# Reading a nanobody interface, one swap at a time

Our target was a DUF3850 domain-containing protein from Paenibacillus: MKPKLHKLKLSPEYFRDVRSGLKTFEVRKNDRSYKLGDLLMLREYNPTTKEFTGEAVLRRVSYMLSDPVYVKEGYVILGLDSSRR

Our starting binder was this nanobody: EVQLVESGGGLVQPGGSLRLSCAASGFTFSKYDPYWVRQAPGKGLEWVATILYILNNKYYVDSVKGRFTISRDNAKKSLYLQMNSLRAEDTAVYYCARDKEPDASSGIGGPDMGYRGQGTLVTVSS

In silico complex, binder last:
């Protein structure tokens, strides 16, 4: 089965940290049926101006955590690695 | 009515080149991030390449990086895919696509995928 590509908005400060490799995870509402190996296109989006900057970064979902002991119901933590596929 | 019409597919030998075109109509082309997806025989849809409308930044699936180039011409309302160094694994029907809305965040290949054309067949075979 081919991995899906998910397009997501990401605020500029988080975008900077993901792009640089400092932030290696995303916390998201689990509303898209994420699966291991899916691709994320994290699009830099300024929520104050409500505009995309035109920059994006690709990441692969390398891990998923949704255990309700640690993660609010309806949410998922997505581990990110460099997109190779 | 939104229309996307692909052309330029055909039979080519491995190592060969093809240039796909997509004619868009019925919407403000310059405000969307158009993209290419492909479907190999008996397989699901695979995202291939996207060009973002604000800065024309280009993104590719790893298997085509360095071989394929996406481009657009907003005046001609057209999207292109230059495919070089073609391999048998590139054999597929190629579709030009856009998201449902300009700021949509839906996944490609899922139920929220927007519009696509009828496709153009690329066959890479000796």
């Amino acid at each position: 089965m081919k991995p899906k590509l998910h397009k997501l908005k990401l605020s500029p400060e988080y975008f900077r940290d993901v792009r640089s490799g400092l932030k290696t995870f995303e916390v998201r509402k689990n509303d898209r049926s994420y699966k291991l190996g899916d691709l994320l296109m994290l699009r830099e989006y300024n929520p104050t101006t409500k505009e995309f900057t035109g920059e994006a970064v690709l990441r692969r979902v390398s891990y998923m955590l949704s255990d309700p002991v640690y993660v609010k119901e309806g949410y998922v933590i997505l581990g990110l690695d460099s997109s190779r596929r | 009515e939104v229309q996307l019409v692909e052309s330029g597919g055909g039979l080519v030998q491995p190592g060969g080149s093809l240039r796909l075109s997509c004619a868009a109509s019925g919407f403000t082309f310059s405000k969307y991030d158009p993209y290419w997806v492909r479907q190999a025989p008996g397989k699901g849809l695979e995202w291939v390449a996207t060009i973002l409308y604000i800065l024309n930044n280009k993104y590719y699936v790893d298997s085509v990086k360095g071989r394929f180039t996406i481009s657009r011409d907003n005046a001609k309302k057209s999207l292109y895919l230059q495919m070089n160094s073609l391999r048998a694994e590139d054999t597929a029907v190629y579709y030009c696509a856009r998201d449902k809305e300009p700021d949509a965040s839906s996944g490609i290949g899922g139920p929220d995928m927007g519009y696509r054309g009828q496709g153009t067949l690329v066959t890479v075979s000796s």

The site offered two kinds of surface. The target's Leu5, Leu39, Met41 and Leu58 formed a hydrophobic patch against the binder's framework and CDR2, while its basic Lys7, Arg32 and Arg43 faced CDR1 and CDR3.

Every structure and outcome here was computed, not measured. Residues were numbered sequentially along each chain, without an antibody scheme. Each mutant was made from the best design so far, the template.

## 1. Tyr59→Ile

We began in CDR2, where Tyr59 lay against the target's Met41 and Ala56 and hydrogen-bonded to the Ala56 backbone. The predicted outcome for engagement of the target was a loss, and the template stayed. The mutant could not be placed reliably, so we had no contacts to explain why.

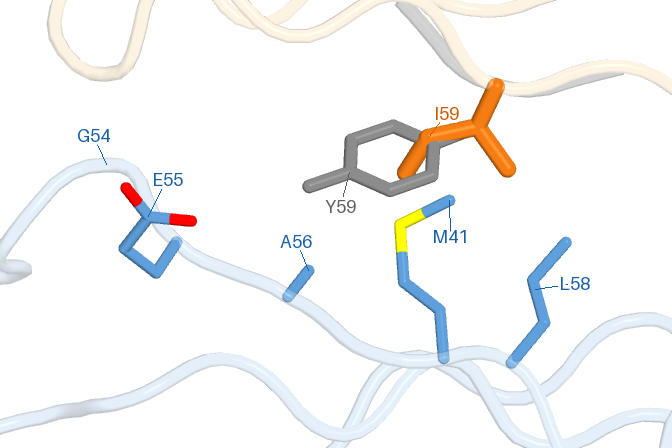
Tyr59→Ile laid onto the template's pose, with the old side chain gray, the new one orange, and target residues including Met41 and Ala56 blue. In every panel, a dashed line is a polar contact in that particular model; some don't hold up in repeat predictions, and the text doesn't count them.

## 2. Asp99→Thr

In CDR3, Asp99 formed a salt bridge with the target's Lys7. Once threonine was in the sequence, predicted affinity was far lower. No dependable pose emerged, but removing the charge that paired with the lysine was a likely cause.

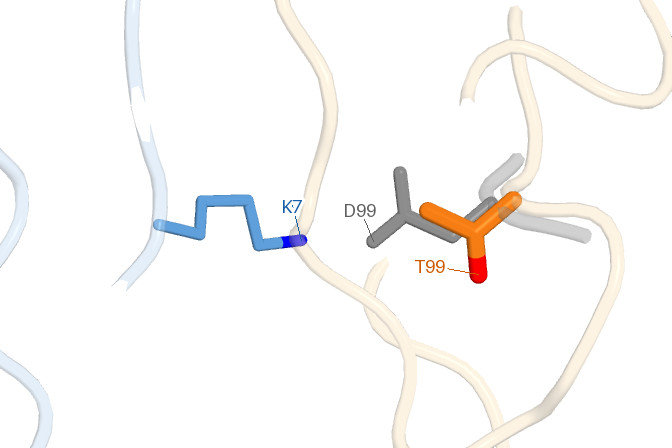
Asp99→Thr laid onto the template's pose, beside target Lys7.

## 3. Ser105→Thr

Further along CDR3, Ser105 hydrogen-bonded through its backbone to the target's Arg32. The threonine mutant was a comparable hit in the model and was not kept. It retained that bond, added another to Arg32 and touched target Lys9, apparently for little net benefit.

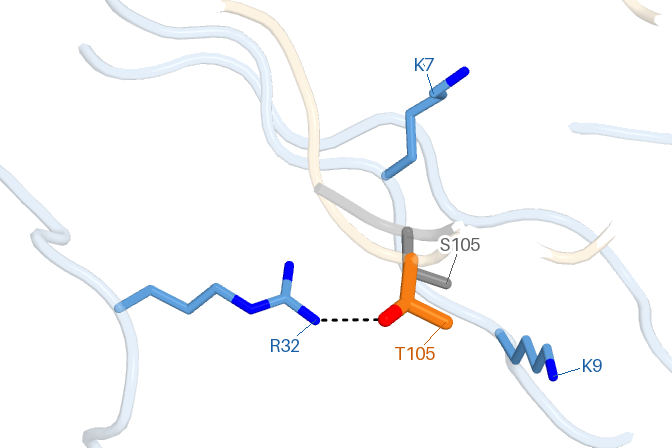
Ser105→Thr with target Lys7, Lys9 and Arg32.

## 4. Ser105→Ile

The same serine, with its backbone bond to target Arg32, next became isoleucine. Introducing this swap sharply lowered predicted affinity and left the pose uncertain. Threonine also branches at the beta carbon, so the likelier trouble was a larger, wholly nonpolar group among charged neighbours.

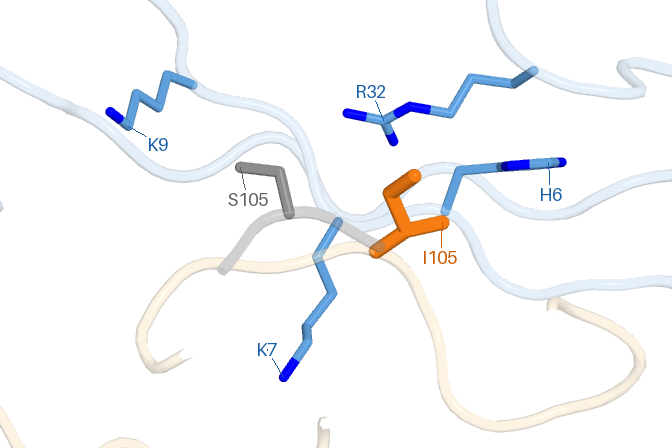
Ser105→Ile with target His6, Lys7, Lys9 and Arg32.

## 5. Ser105→Glu

Then glutamate replaced Ser105, still bonded to target Arg32 in the template. This form performed better in the model and became the new template.

Glu105 made salt bridges with the target's Arg28 and Arg32, rested against Leu8 and Lys9, and hydrogen-bonded to the Lys9 backbone. An acid probably suited this basic corner. Elsewhere, binder Leu55 met target Glu55, the backbone of binder Asp103 bonded to target Lys9, and binder Asp112 paired with target Arg32.

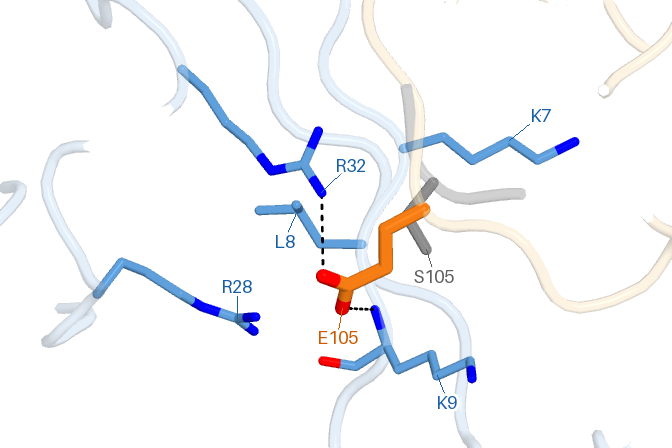
Ser105→Glu with target Leu8, Lys9, Arg28 and Arg32.

## 6. Asp33→Phe

Over in CDR1, Asp33 now made salt bridges with the target's Lys7 and Arg43. The computed outcome of this swap was a large loss. Phenylalanine still touched both residues, but packing presumably could not replace the attraction between opposite charges.

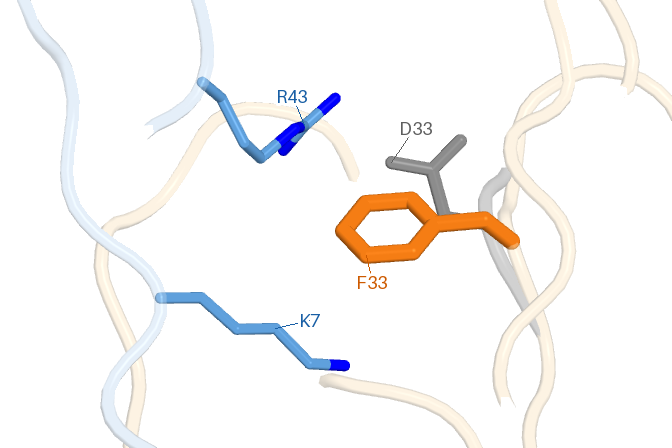
Asp33→Phe with target Lys7 and Arg43.

## 7. Asp99→Trp

We returned to Asp99 and its salt bridge with target Lys7. With tryptophan in the sequence, affinity was expected to be much lower. The ring lay against target Leu5 and Lys7, and binder Asp112 lost its bridge to target Arg32. A small and a large neutral residue had now both fared badly, which pointed to the charge.

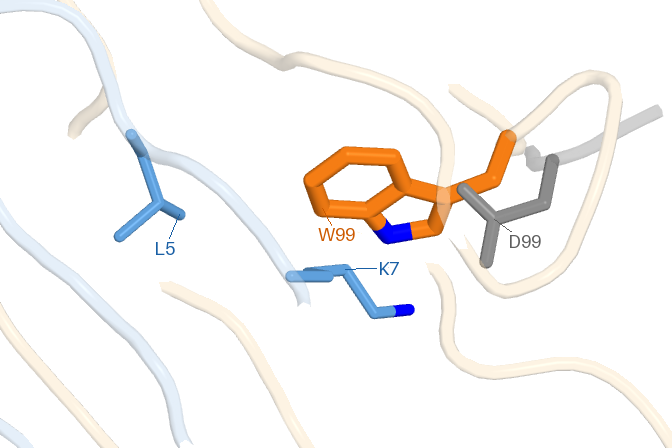
Asp99→Trp with target Leu5 and Lys7.

## 8. Ile54→Lys

In CDR2, Ile54 rested on the target's Phe52, Thr53 and Gly54. The lysine mutant was a stronger predicted hit, and it was carried forward. Lysine still touched target Thr53 and Gly54, while bonding to the Phe52 backbone and forming a salt bridge with Glu51. Its long chain seemed to preserve packing while delivering a useful charge.

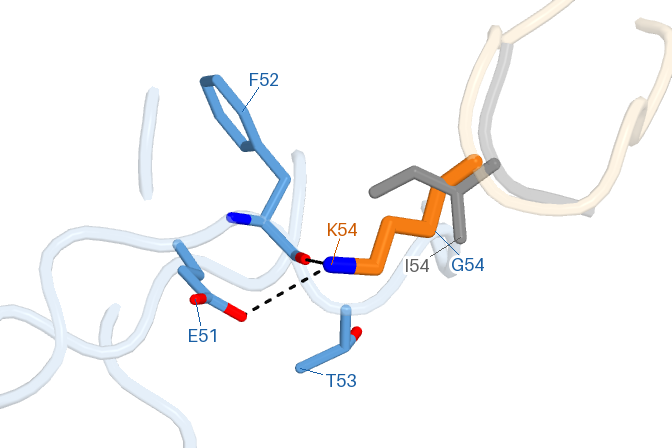
Ile54→Lys with target Glu51, Phe52, Thr53 and Gly54.

## 9. Asp33→Pro

In this template, Asp33 paired with target Arg43. Introducing proline lowered modelled affinity. It only grazed the arginine, and the binder's Lys54, Asp103 and Ala104 lost contacts with target Gly54, Phe52 and Arg43, respectively, although binder Lys65 gained a bond to the backbone of target Arg85. Again, the missing acid was a plausible cause.

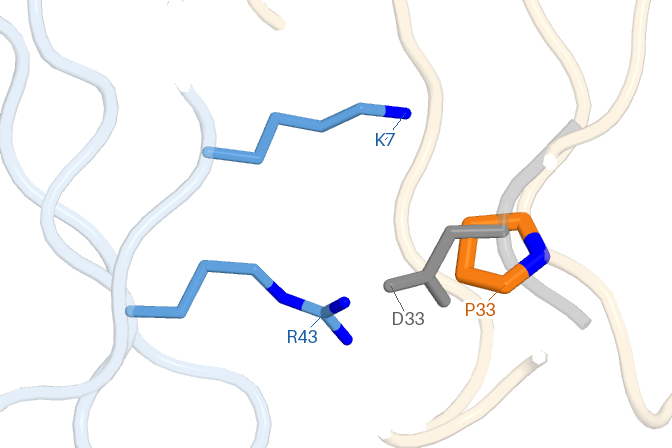
Asp33→Pro with target Lys7 and Arg43.

## 10. Glu105→Asp

Did the acid's length matter? Glu105 contacted the target's Leu8, Lys9, Arg28 and Arg32. In the model, the aspartate form performed on a par with the template, so glutamate stayed. Aspartate lost target Arg32 but kept the Leu8 contact, the Lys9 backbone bond and the Arg28 salt bridge, which apparently sufficed.

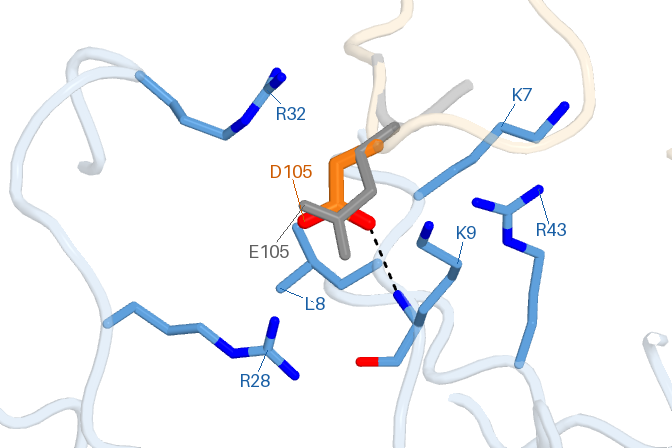
Glu105→Asp with target Leu8, Lys9, Arg28 and Arg32.

## 11. Gly107→Thr

Gly107, in CDR3, only brushed the target's Leu5, His6 and Arg32. The predicted outcome of threonine here was an improvement, and this mutant became the template. Thr107 nestled against target Lys4 and His6 and hydrogen-bonded to His6 and Arg32. It probably filled unused space with a suitable mix of methyl and hydroxyl.

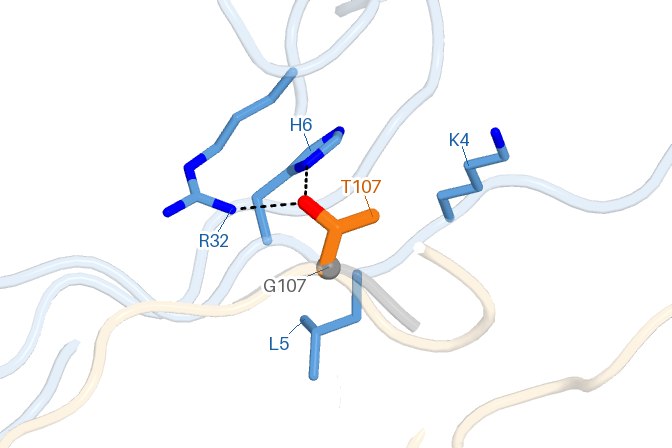
Gly107→Thr with target Lys4, Leu5, His6 and Arg32.

## 12. Lys54→His

Back in CDR2, Lys54 engaged the target from Glu51 through Gly54. Once histidine took its place, computed affinity was lower. Packing on target Thr53 and Gly54 survived, but the Glu51 bridge and Phe52 backbone bond vanished, probably because histidine is shorter and mostly neutral. Binder Asp103 also lost its bridge to target Lys9 and its contact with Phe52, while binder Asp33 gained a bridge to target Arg43.

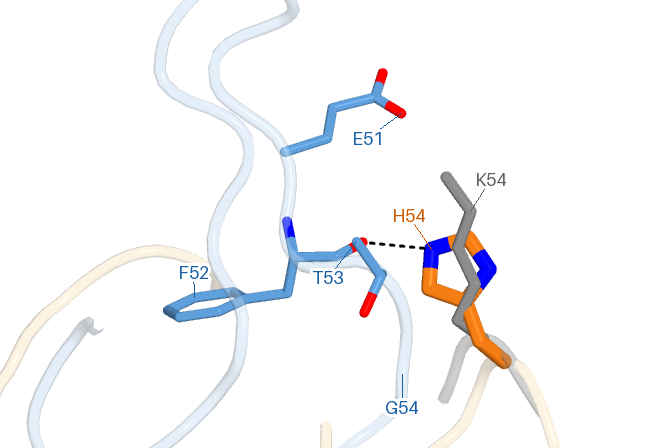
Lys54→His with target Glu51, Phe52, Thr53 and Gly54.

## 13. Asp103→Gly

In CDR3, Asp103 held target Lys9 by a salt bridge and a backbone hydrogen bond, and leaned on target Phe52. The glycine mutant was predicted to be a comparable hit, leaving the template in place. Its backbone bonded to target Arg43 instead, and binder Asp62 lost touch with target Arg84. The contacts did not explain why so much could go at so little cost.

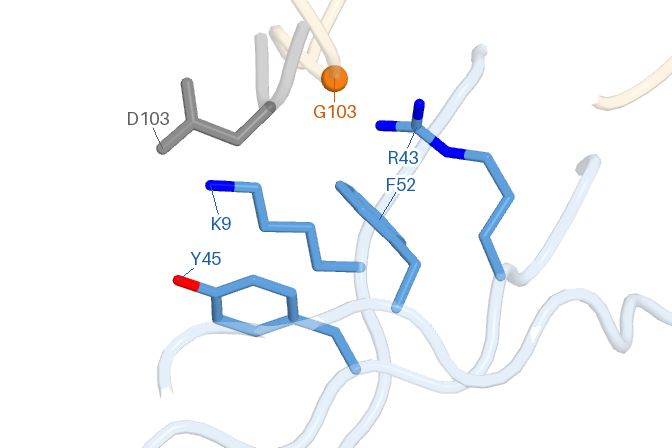
Asp103→Gly with target Lys9, Arg43, Tyr45 and Phe52.

## 14. Ser106→Asp

Ser106, also in CDR3, bonded backbone to backbone with target Lys7. Introducing aspartate kept predicted affinity about level, and serine stayed. The bond persisted, perhaps explaining the tolerance, since it needed no side chain. Binder Asp99 and Glu105 gained packing against target Lys7, and target Arg32 traded its bridge with binder Asp112 for a bond to the Glu105 backbone.

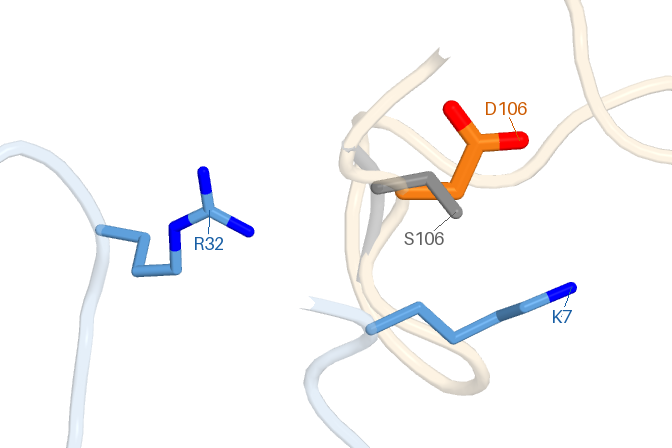
Ser106→Asp with target Lys7 and Arg32.

## 15. Ile108→Trp

Nearby, Ile108 packed against target Leu5 and shared a backbone hydrogen bond with it. The tryptophan form performed worse than the template in the model. It kept both contacts and reached target Lys7, which also gained a bridge to binder Asp33. However, binder Tyr59 left target Leu58, and binder Asp103 and Asp112 lost their bridges to target Lys9 and Arg32. The bulky ring may have shifted the wider interface.

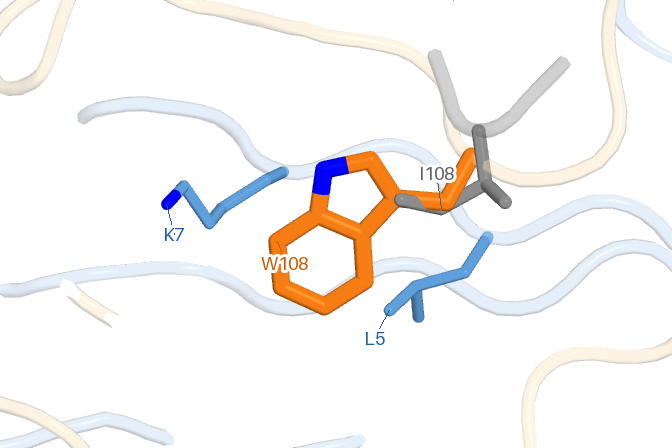
Ile108→Trp with target Leu5 and Lys7.

## 16. Tyr59→Leu

By now Tyr59 covered the target's Met41, Ala56 and Leu58 and still bonded to the Ala56 backbone. The modelled outcome was essentially no change, so tyrosine remained. Leucine touched just Met41 and Leu58, suggesting that the ring and hydroxyl were dispensable. Isoleucine's earlier loss might have reflected its different branching, though the template had differed too.

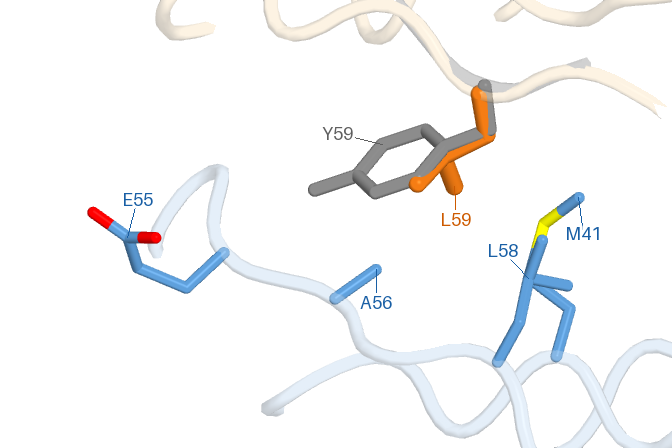
Tyr59→Leu with target Met41, Ala56 and Leu58.

## 17. Thr107→Asn

Thr107 sat against target Lys4 and His6, bonding to His6 and Arg32. With asparagine in the sequence, expected affinity was lower. Asn107 kept the His6 contacts but lost Lys4 and bonded to the Arg32 backbone instead, while binder Ile108 gained contact with target Lys7. Threonine's shape therefore seemed to matter alongside its polarity.

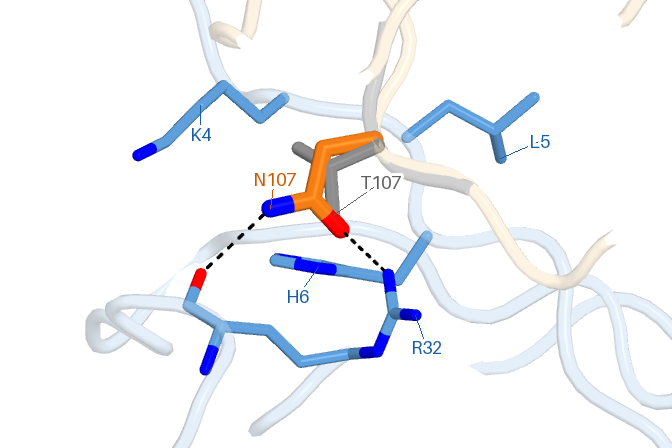
Thr107→Asn with target Lys4, His6 and Arg32.

## 18. Leu55→Met

In CDR2, Leu55 rested on the target's Gly54. Introducing methionine left computed affinity about where it was, and the swap was not kept. Methionine touched target Glu55 as well as Gly54, but one hydrophobic side chain apparently served as well as the other.

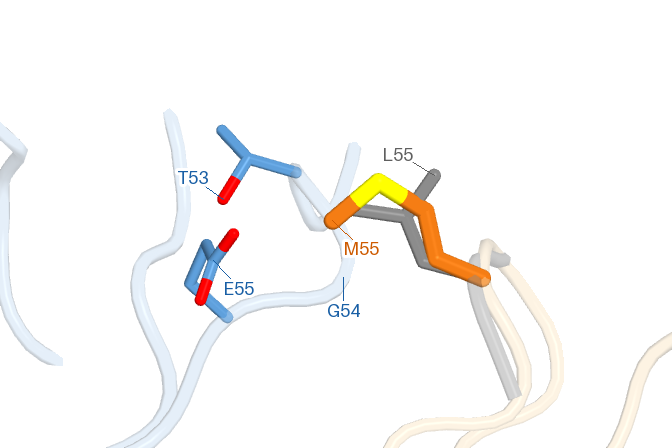
Leu55→Met with target Thr53, Gly54 and Glu55.

## What the target asked of a binder

The best design carried Ile54→Lys, Ser105→Glu and Gly107→Thr, and was predicted to bind far better than the start, with a confidently modelled interface.

Its sequence was: EVQLVESGGGLVQPGGSLRLSCAASGFTFSKYDPYWVRQAPGKGLEWVATILYKLNNKYYVDSVKGRFTISRDNAKKSLYLQMNSLRAEDTAVYYCARDKEPDAESTIGGPDMGYRGQGTLVTVSS

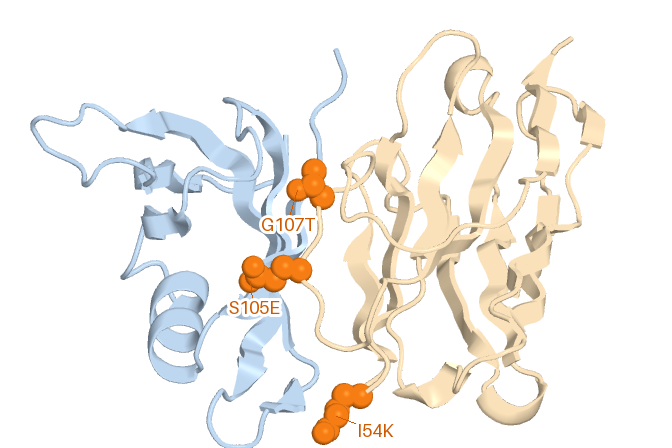
The whole final complex, with the target pale blue, the binder pale orange, and side chains that differ from the start as orange spheres.

The predictions favored acids facing the target's basic residues: aspartate at binder positions 33 and 99, near target Lys7 and Arg43, and glutamate or aspartate at 105, paired with target Arg28. They also favored lysine at binder position 54, reaching target Glu51, and threonine at 107, beside target His6.

On the hydrophobic patch, binder Trp47 supplied packing but was never varied, and tyrosine or leucine served at 59. Binder positions 106 and 108 paired with the target's backbone, while 55, 103 and 106 each tolerated the one swap tried.

The predictions argued against removing the binder's acids at 33 or 99, and against isoleucine at 59 or 105, histidine at 54, asparagine at 107 and tryptophan at 108. Overall, they favored complementary charge and a close fit over added bulk.